A glutamate sits on a helix between a leucine and a valine, a negative charge amid greasy side chains. It marks the site considered here on the single-stranded DNA-binding protein of an Elusimicrobiota bacterium.

The target sequence: MVVQSYDENKVVLSGRLVQDPVLKYTLSKTPVLRFTLAVNTFYKDKKETLYIPVVAYSELALEVSSLIKKGTRIRVEGRLVNRKIKFSNEEEHKLVEVVANKIEVFAK

The starting antibody Fv: VH: QVQLVESGGGVVQPGRSLRLSCAASGFTEITLSMHWVRQAPGKGLEWVAVIYIPKNVKYYADSVKGRFTISRDNSKNTLYLQMNSLRAEDTAVYYCARYVLKSPYTIDTRWIWGQGTMVTVSS VL: DIQMTQSPSTLSASVGDRVTITCRASQSVEYNLAWYQQKPGKAPKLLIYKADELESGVPLRFSGSGSGTEFTLTISSLQPDDFATYYCQQKFSLYTFGQGTKVEIK

Structure prediction before any mutation:
Amino acid sequence: MVVQSYDENKVVLSGRLVQDPVLKYTLSKTPVLRFTLAVNTFYKDKKETLYIPVVAYSELALEVSSLIKKGTRIRVEGRLVNRKIKFSNEEEHKLVEVVANKIEVFAK
Amino acid sequence: QVQLVESGGGVVQPGRSLRLSCAASGFTEITLSMHWVRQAPGKGLEWVAVIYIPKNVKYYADSVKGRFTISRDNSKNTLYLQMNSLRAEDTAVYYCARYVLKSPYTIDTRWIWGQGTMVTVSS
Amino acid sequence: DIQMTQSPSTLSASVGDRVTITCRASQSVEYNLAWYQQKPGKAPKLLIYKADELESGVPLRFSGSGSGTEFTLTISSLQPDDFATYYCQQKFSLYTFGQGTKVEIK
Repeated sequence: MVVQSYDENKVVLSGRLVQDPVLKYTLSKTPVLRFTLAVNTFYKDKKETLYIPVVAYSELALEVSSLIKKGTRIRVEGRLVNRKIKFSNEEEHKLVEVVANKIEVFAK
Repeated sequence: QVQLVESGGGVVQPGRSLRLSCAASGFTEITLSMHWVRQAPGKGLEWVAVIYIPKNVKYYADSVKGRFTISRDNSKNTLYLQMNSLRAEDTAVYYCARYVLKSPYTIDTRWIWGQGTMVTVSS
Repeated sequence: DIQMTQSPSTLSASVGDRVTITCRASQSVEYNLAWYQQKPGKAPKLLIYKADELESGVPLRFSGSGSGTEFTLTISSLQPDDFATYYCQQKFSLYTFGQGTKVEIK
């Protein structure tokens, strides 16, 4: 009997875009769509807002790029990843972002 | 009925130029990208170029970069391929293709291909 | 650039045979892989997209599997209409095709 164990990394979120998404292309010419979701929940009767960066690649990026804009409500399935950014050569910060593998757009 | 029709193929000498057209009709879908794909006689498929909609971002295969230019005229619903400095190895059937969104609500897509136009580069 | 390598280049088979064609990418393309069928003198016809999703109107005997760098197209019971050349295409970074697999009558 062979037993395999894999760590799990899956996230499901719904929320609204904070700003219009940005469609760019990597050096390897892969389409990349980036945006931030605002996810509102309640904890102990208080509203809490999560701001989480999301990235979509390739055909998914193209499929949704003309359909979503600031304020659009979407559901994202994906995985969490670390991304390093550097400010003014003085500080290096690690961000957590979602790499999307599925995006659903809610009707307005 | 959705159709893509290529035209402008023919026989030309090496070093000359040729412009291909791909006219589209019957489309109501949102176009995400437009492509040229070629196939040399008896050989496999080779992707040539893409133009992404709406910002017209363009990429080319290394084999044609610097010699070929993809473009479009939205008012005529037509895709073009300007082929300069033609070589014998550019001899092929050239297909146009579109990647379109069938429905904005379910993110459902499809590819549509033309019938091809033959380009022969020989002395 | 992502290279796509198909195996085998040519395959001889009889009607009713199970046919398997493989496609290997030089680096991961995740699920961004399509399979096409082409008959002489005609444009390619999409069979499978996103590695394992069947295009509308394609017979159920066709199926796709795989992710990352290794992919398989399977025809469960070969029919006379299936003698053709088959191509994989990655769509992760640009649109590279494999070299093709010709399926011929045995």

Every structure here is a prediction, and every effect on binding is computed from it rather than measured. Antibody residues are marked heavy or light and numbered sequentially along each chain. Each round mutates the best design so far, called the parent.

Problem: What happens when heavy p.Leu32Asp puts an acid into CDR-H1?

Solution: The variant is less likely to bind, by the model. Neither it nor the parent can be placed reliably on the target, so contacts offer no explanation.

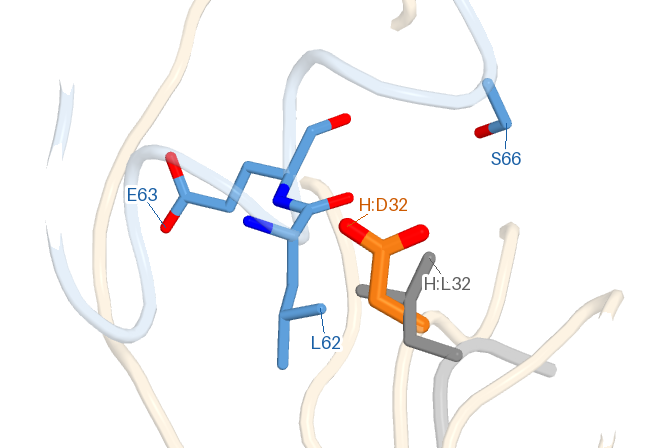
Heavy p.Leu32Asp is shown with target Leu62, Glu63 and Ser66, the old side chain gray, the new one orange and target residues blue. These views use one predicted model apiece and draw its polar contacts as dashes; only those that persist from model to model count as bonds in the text.

Problem: How do light p.Asn32Val in CDR-L1 and light p.Ser93Thr in CDR-L3 fare together?

Solution: Predicted binding becomes less likely, and the starting design remains the parent. Both new side chains branch near the backbone, but with the placement still uncertain, the cause is unknown.

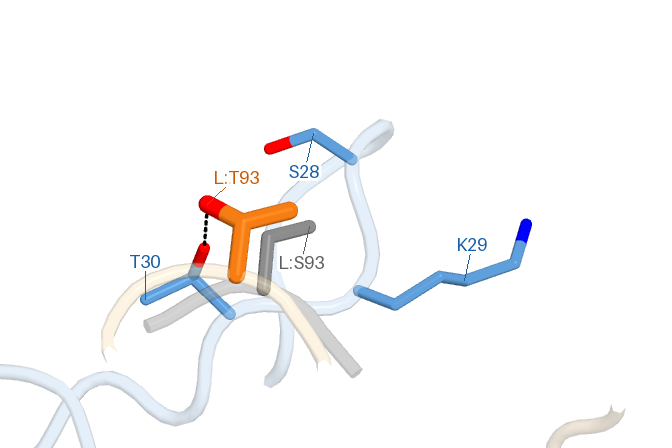
Light p.Ser93Thr appears with target Ser28, Lys29 and Thr30.

Problem: Light p.Glu30Gln turns a CDR-L1 acid into its amide. What follows?

Solution: The model finds this design far more likely to bind, and it becomes the parent. The antibody now has a credible placement, in which light Gln30 only grazes target Tyr57 and Val99. Shedding a negative charge may help at a site containing glutamates, but such faint contacts do not explain so large a gain.

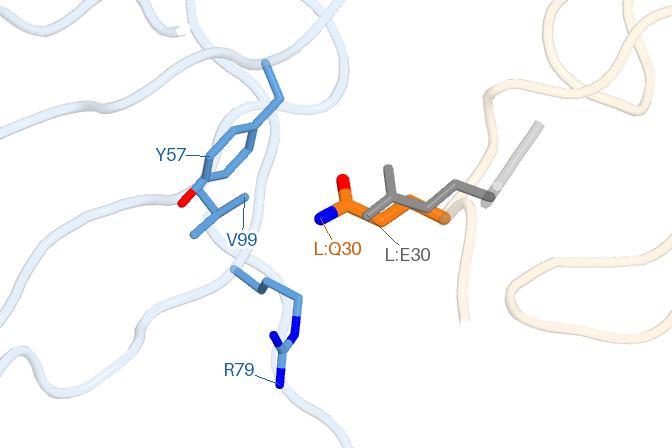
Light p.Glu30Gln is drawn with target Tyr57, Arg79 and Val99.

Problem: Can leucine replace a CDR-H3 ring, as in heavy p.Tyr99Leu?

Solution: By the model, binding is less likely. Heavy Tyr99 rests against target Glu59 and Glu63 and hydrogen-bonds to the latter, whereas leucine keeps only the Glu59 contact. A flat ring with a polar edge may suit these acids better than a branched hydrocarbon.

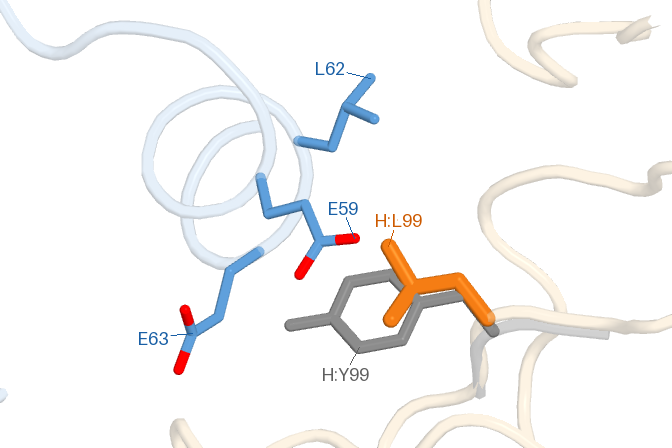
Heavy p.Tyr99Leu appears with target Glu59, Leu62 and Glu63.

Problem: What comes of pairing heavy p.Tyr59Gln in CDR-H2 with heavy p.Ile107Arg in CDR-H3?

Solution: The computed chance of binding falls sharply. In the parent, heavy Tyr59 lies against target Lys29, and heavy Ile107 nestles among target Glu63, Val64, Ile103 and Val105. The variant has no dependable placement. Arginine probably fits that largely hydrophobic patch poorly, though either mutation could be responsible.

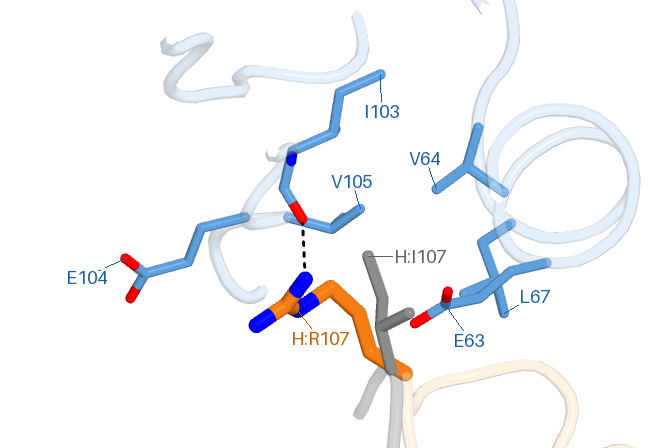
Heavy p.Ile107Arg is shown with target residues including Val64, Ile103 and Val105.

Problem: Suppose CDR-H3 takes two opposite charges, heavy p.Tyr99Lys and heavy p.Ile107Glu. What then?

Solution: This pair is far less likely to bind in the model, which can no longer settle the complex. Lysine might complement the target glutamates, but it replaces the ring that touches them, while heavy Glu107 would bring an acid to the greasy patch beside target Glu63. The two effects cannot be separated.

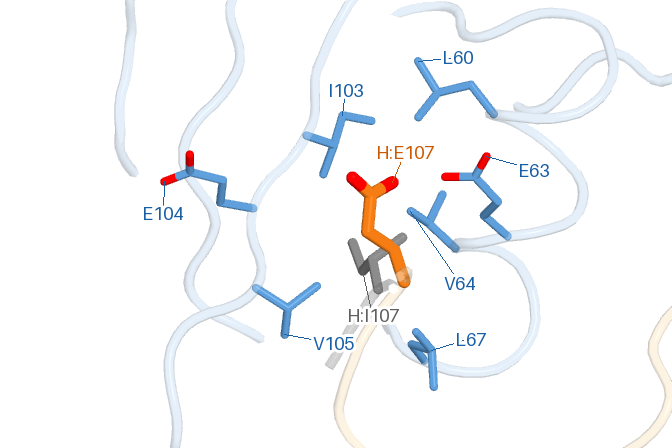
Heavy p.Ile107Glu is overlaid on the parent's pose, with target residues including Glu63, Val64 and Ile103.

Problem: How does a small, neutral, polar side chain do, with heavy p.Tyr99Asn alone?

Solution: Binding is predicted to be much less likely. The tyrosine that meets target Glu59 and Glu63 is gone, along with any trustworthy placement. Polarity alone seems insufficient here, perhaps because asparagine lacks a ring's reach and surface.

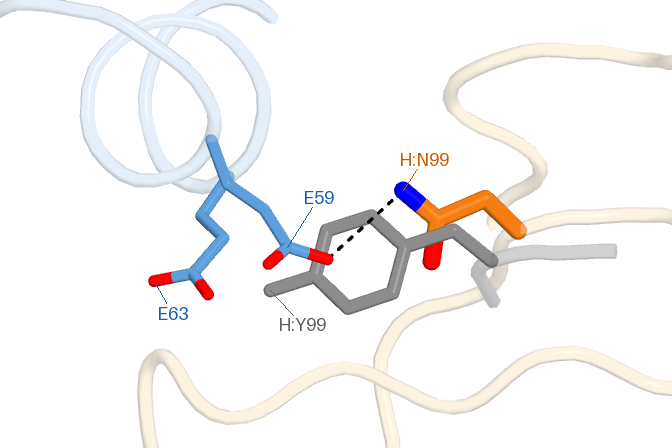
Heavy p.Tyr99Asn appears with target Glu59 and Glu63.

Problem: What does heavy p.Thr109Ser do by removing one methyl group from CDR-H3?

Solution: It makes the design more likely to bind, by the model, and is carried forward. Threonine simply leans on target Glu63, while serine keeps that contact and adds a hydrogen bond. Without the methyl, the hydroxyl may turn more freely toward the carboxylate. Elsewhere, heavy Tyr59 gains contact with target Tyr25.

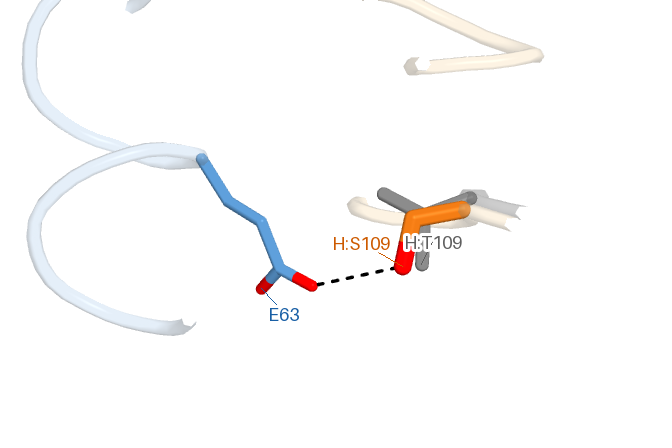
Heavy p.Thr109Ser is drawn with target Glu63.

Problem: How does CDR-H3 respond to heavy p.Pro104Tyr?

Solution: The modelled likelihood of binding drops. Proline sits against target Leu67, which the larger tyrosine hardly brushes. Proline's compact, rigid ring may both supply the contact and shape the loop.

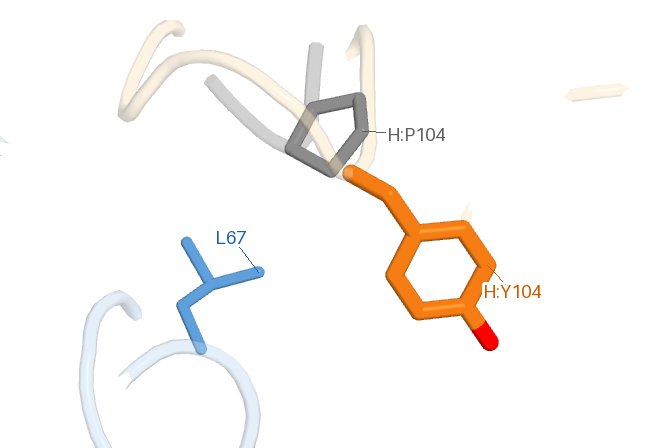
Heavy p.Pro104Tyr appears with target Leu67.

Problem: What if heavy p.Leu32Asn gives CDR-H1 an amide of similar size?

Solution: The model rates binding far less likely. Leucine touches target Leu62 and Glu63; asparagine keeps Leu62 and hydrogen-bonds to its backbone. Heavy Tyr99 gains a hydrogen bond to target Glu59, and heavy Ile107 reaches target Leu67. However, heavy Pro54 loses its contacts with target Leu23 and Leu62 and its backbone hydrogen bond to target Tyr25. The new bonds apparently cannot repay that disturbance to CDR-H2.

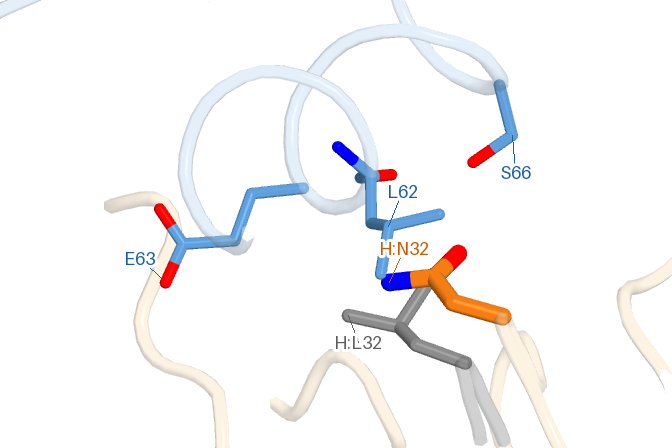
Heavy p.Leu32Asn is shown with target Leu62, Glu63 and Ser66.

Problem: Where do heavy p.Ser109Tyr and heavy p.Trp111Arg, both in CDR-H3, take the design?

Solution: It becomes much less likely to bind, as computed. In the parent, heavy Ser109 hydrogen-bonds to target Glu63 and heavy Trp111 to target Glu59; the variant has no reliable placement. Fit may matter more to these acids than added positive charge, though neither mutation is tested alone.

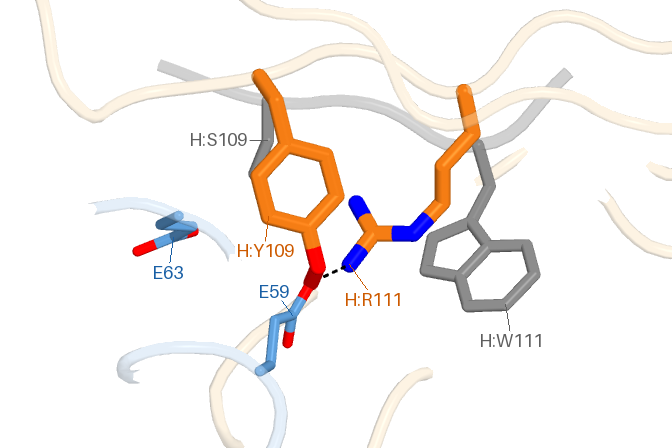
Heavy p.Ser109Tyr and p.Trp111Arg appear with target Glu59 and Glu63.

Problem: In CDR-H3, heavy p.Ile107Val removes a carbon and heavy p.Ser109Thr restores one. What is the balance?

Solution: Binding is less likely, by the model. Valine keeps target Glu63 and Val64 but exchanges Ile103 for Leu67. Threonine loses the hydrogen bond to target Glu63, and heavy Tyr59 leaves target Tyr25. Undoing the serine's gains could account for the decline, so valine's own effect is unclear.

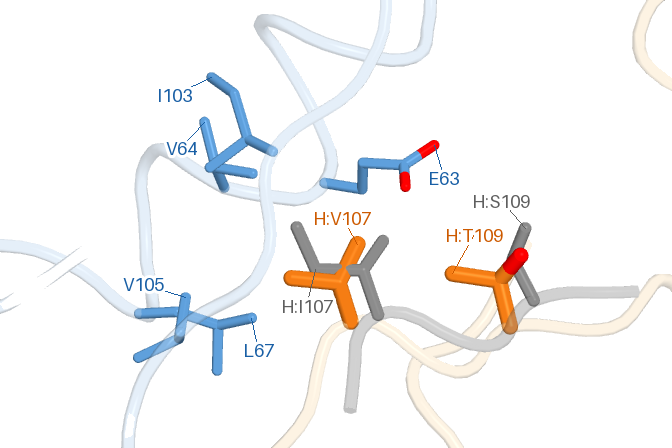
Heavy p.Ile107Val and p.Ser109Thr are drawn with target Glu63, Val64, Loop-facing Leu67, Ile103 and Val105.

Problem: What about two conservative mutations, heavy p.Leu101Ile in CDR-H3 and light p.Phe92Tyr in CDR-L3?

Solution: Together they lower the predicted chance of binding. Heavy residue 101 still touches target Leu67. Light residue 92 still lies against target Thr30 and Tyr57, with backbone hydrogen bonds to Thr30 and Ser58. The visible loss is indirect, between heavy Ile107 and target Ile103, and may reflect a shift in the loop.

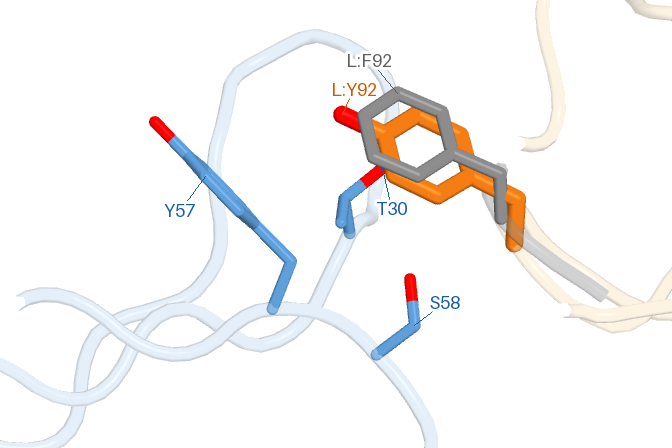
Light p.Phe92Tyr appears with target Thr30, Tyr57 and Ser58.

Problem: How does heavy p.Tyr52Trp in CDR-H2 combine with heavy p.Tyr105Arg in CDR-H3?

Solution: The variant is about as likely to bind, by the model, and the parent stays. Tryptophan retains target Tyr25, Pro31 and Leu62 and adds Lys29, but heavy Tyr59 loses target Tyr25, perhaps cancelling the gain. Either side chain at heavy position 105 only skims target Val105.

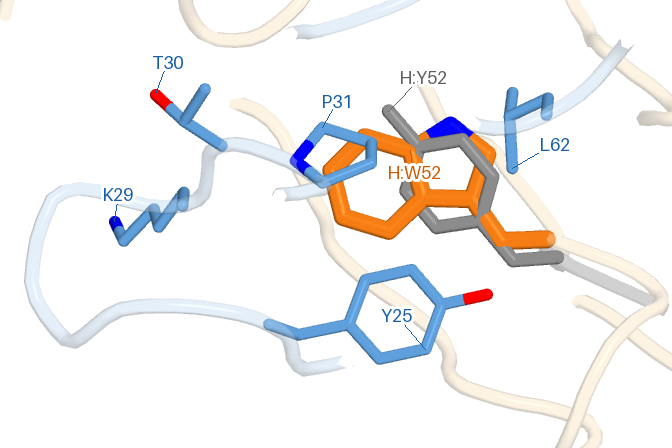
Heavy p.Tyr52Trp is shown with target Tyr25, Lys29, Thr30, Pro31 and Leu62.

Problem: What results from heavy p.Lys55Leu in CDR-H2 with heavy p.Tyr99His in CDR-H3?

Solution: The model judges binding more likely, and both mutations are kept. Leucine stays against target Tyr25 but gives up lysine's hydrogen bond to the backbone of target Leu23. Histidine keeps target Glu59 and loses Glu63, which now has the like-charged heavy Asp108 nearby. These contacts do not explain the gain. Leucine may suit the target's aromatic ring, and histidine preserves a polar ring of its own, but neither can take sole credit.

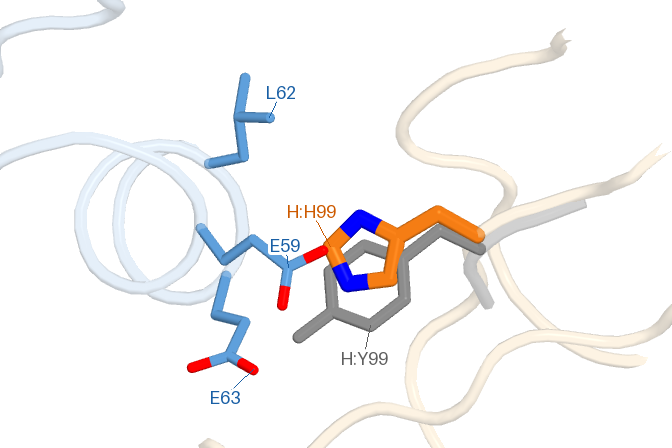
Heavy p.Tyr99His appears with target Glu59, Leu62 and Glu63.

That round yields the best design, carrying light p.Glu30Gln and heavy p.Lys55Leu, p.Tyr99His and p.Thr109Ser. By the model it is far more likely to bind than the start, with moderate confidence in its interface.

Its sequence: VH: QVQLVESGGGVVQPGRSLRLSCAASGFTEITLSMHWVRQAPGKGLEWVAVIYIPLNVKYYADSVKGRFTISRDNSKNTLYLQMNSLRAEDTAVYYCARHVLKSPYTIDSRWIWGQGTMVTVSS VL: DIQMTQSPSTLSASVGDRVTITCRASQSVQYNLAWYQQKPGKAPKLLIYKADELESGVPLRFSGSGSGTEFTLTISSLQPDDFATYYCQQKFSLYTFGQGTKVEIK

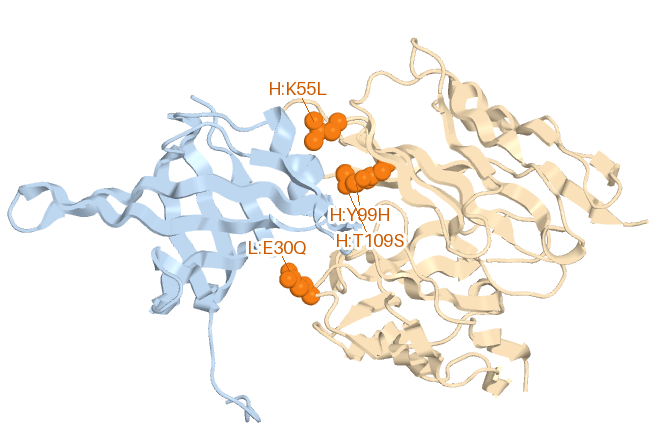
The whole complex shows the target in pale blue, the antibody in pale orange and the mutated side chains as orange spheres.

What, then, does this target want? At its Glu59 and Glu63, the predictions favor well-placed hydrogen-bond donors: a small serine at heavy 109, with tryptophan retained at heavy 111. Light Lys91 and Lys50 add salt bridges, and heavy 99 does best with a polar ring, tyrosine or histidine.

Around those acids, the predictions favor hydrophobic contact: heavy Leu32 on target Leu62, heavy Leu101 on target Leu67, and heavy Ile107 among target Val64, Ile103 and Val105. Aromatic and aliphatic side chains at heavy 52, 55, 57 and 59 surround target Tyr25, light Phe92 meets target Thr30 and Tyr57, and light 30 fares better as an amide than as an acid. The predictions discourage small polar residues at heavy 32 and giving up the ring at heavy 99 or the proline at heavy 104. On the weaker evidence of paired mutations, they also discourage charge at heavy 107 and bulk at heavy 109.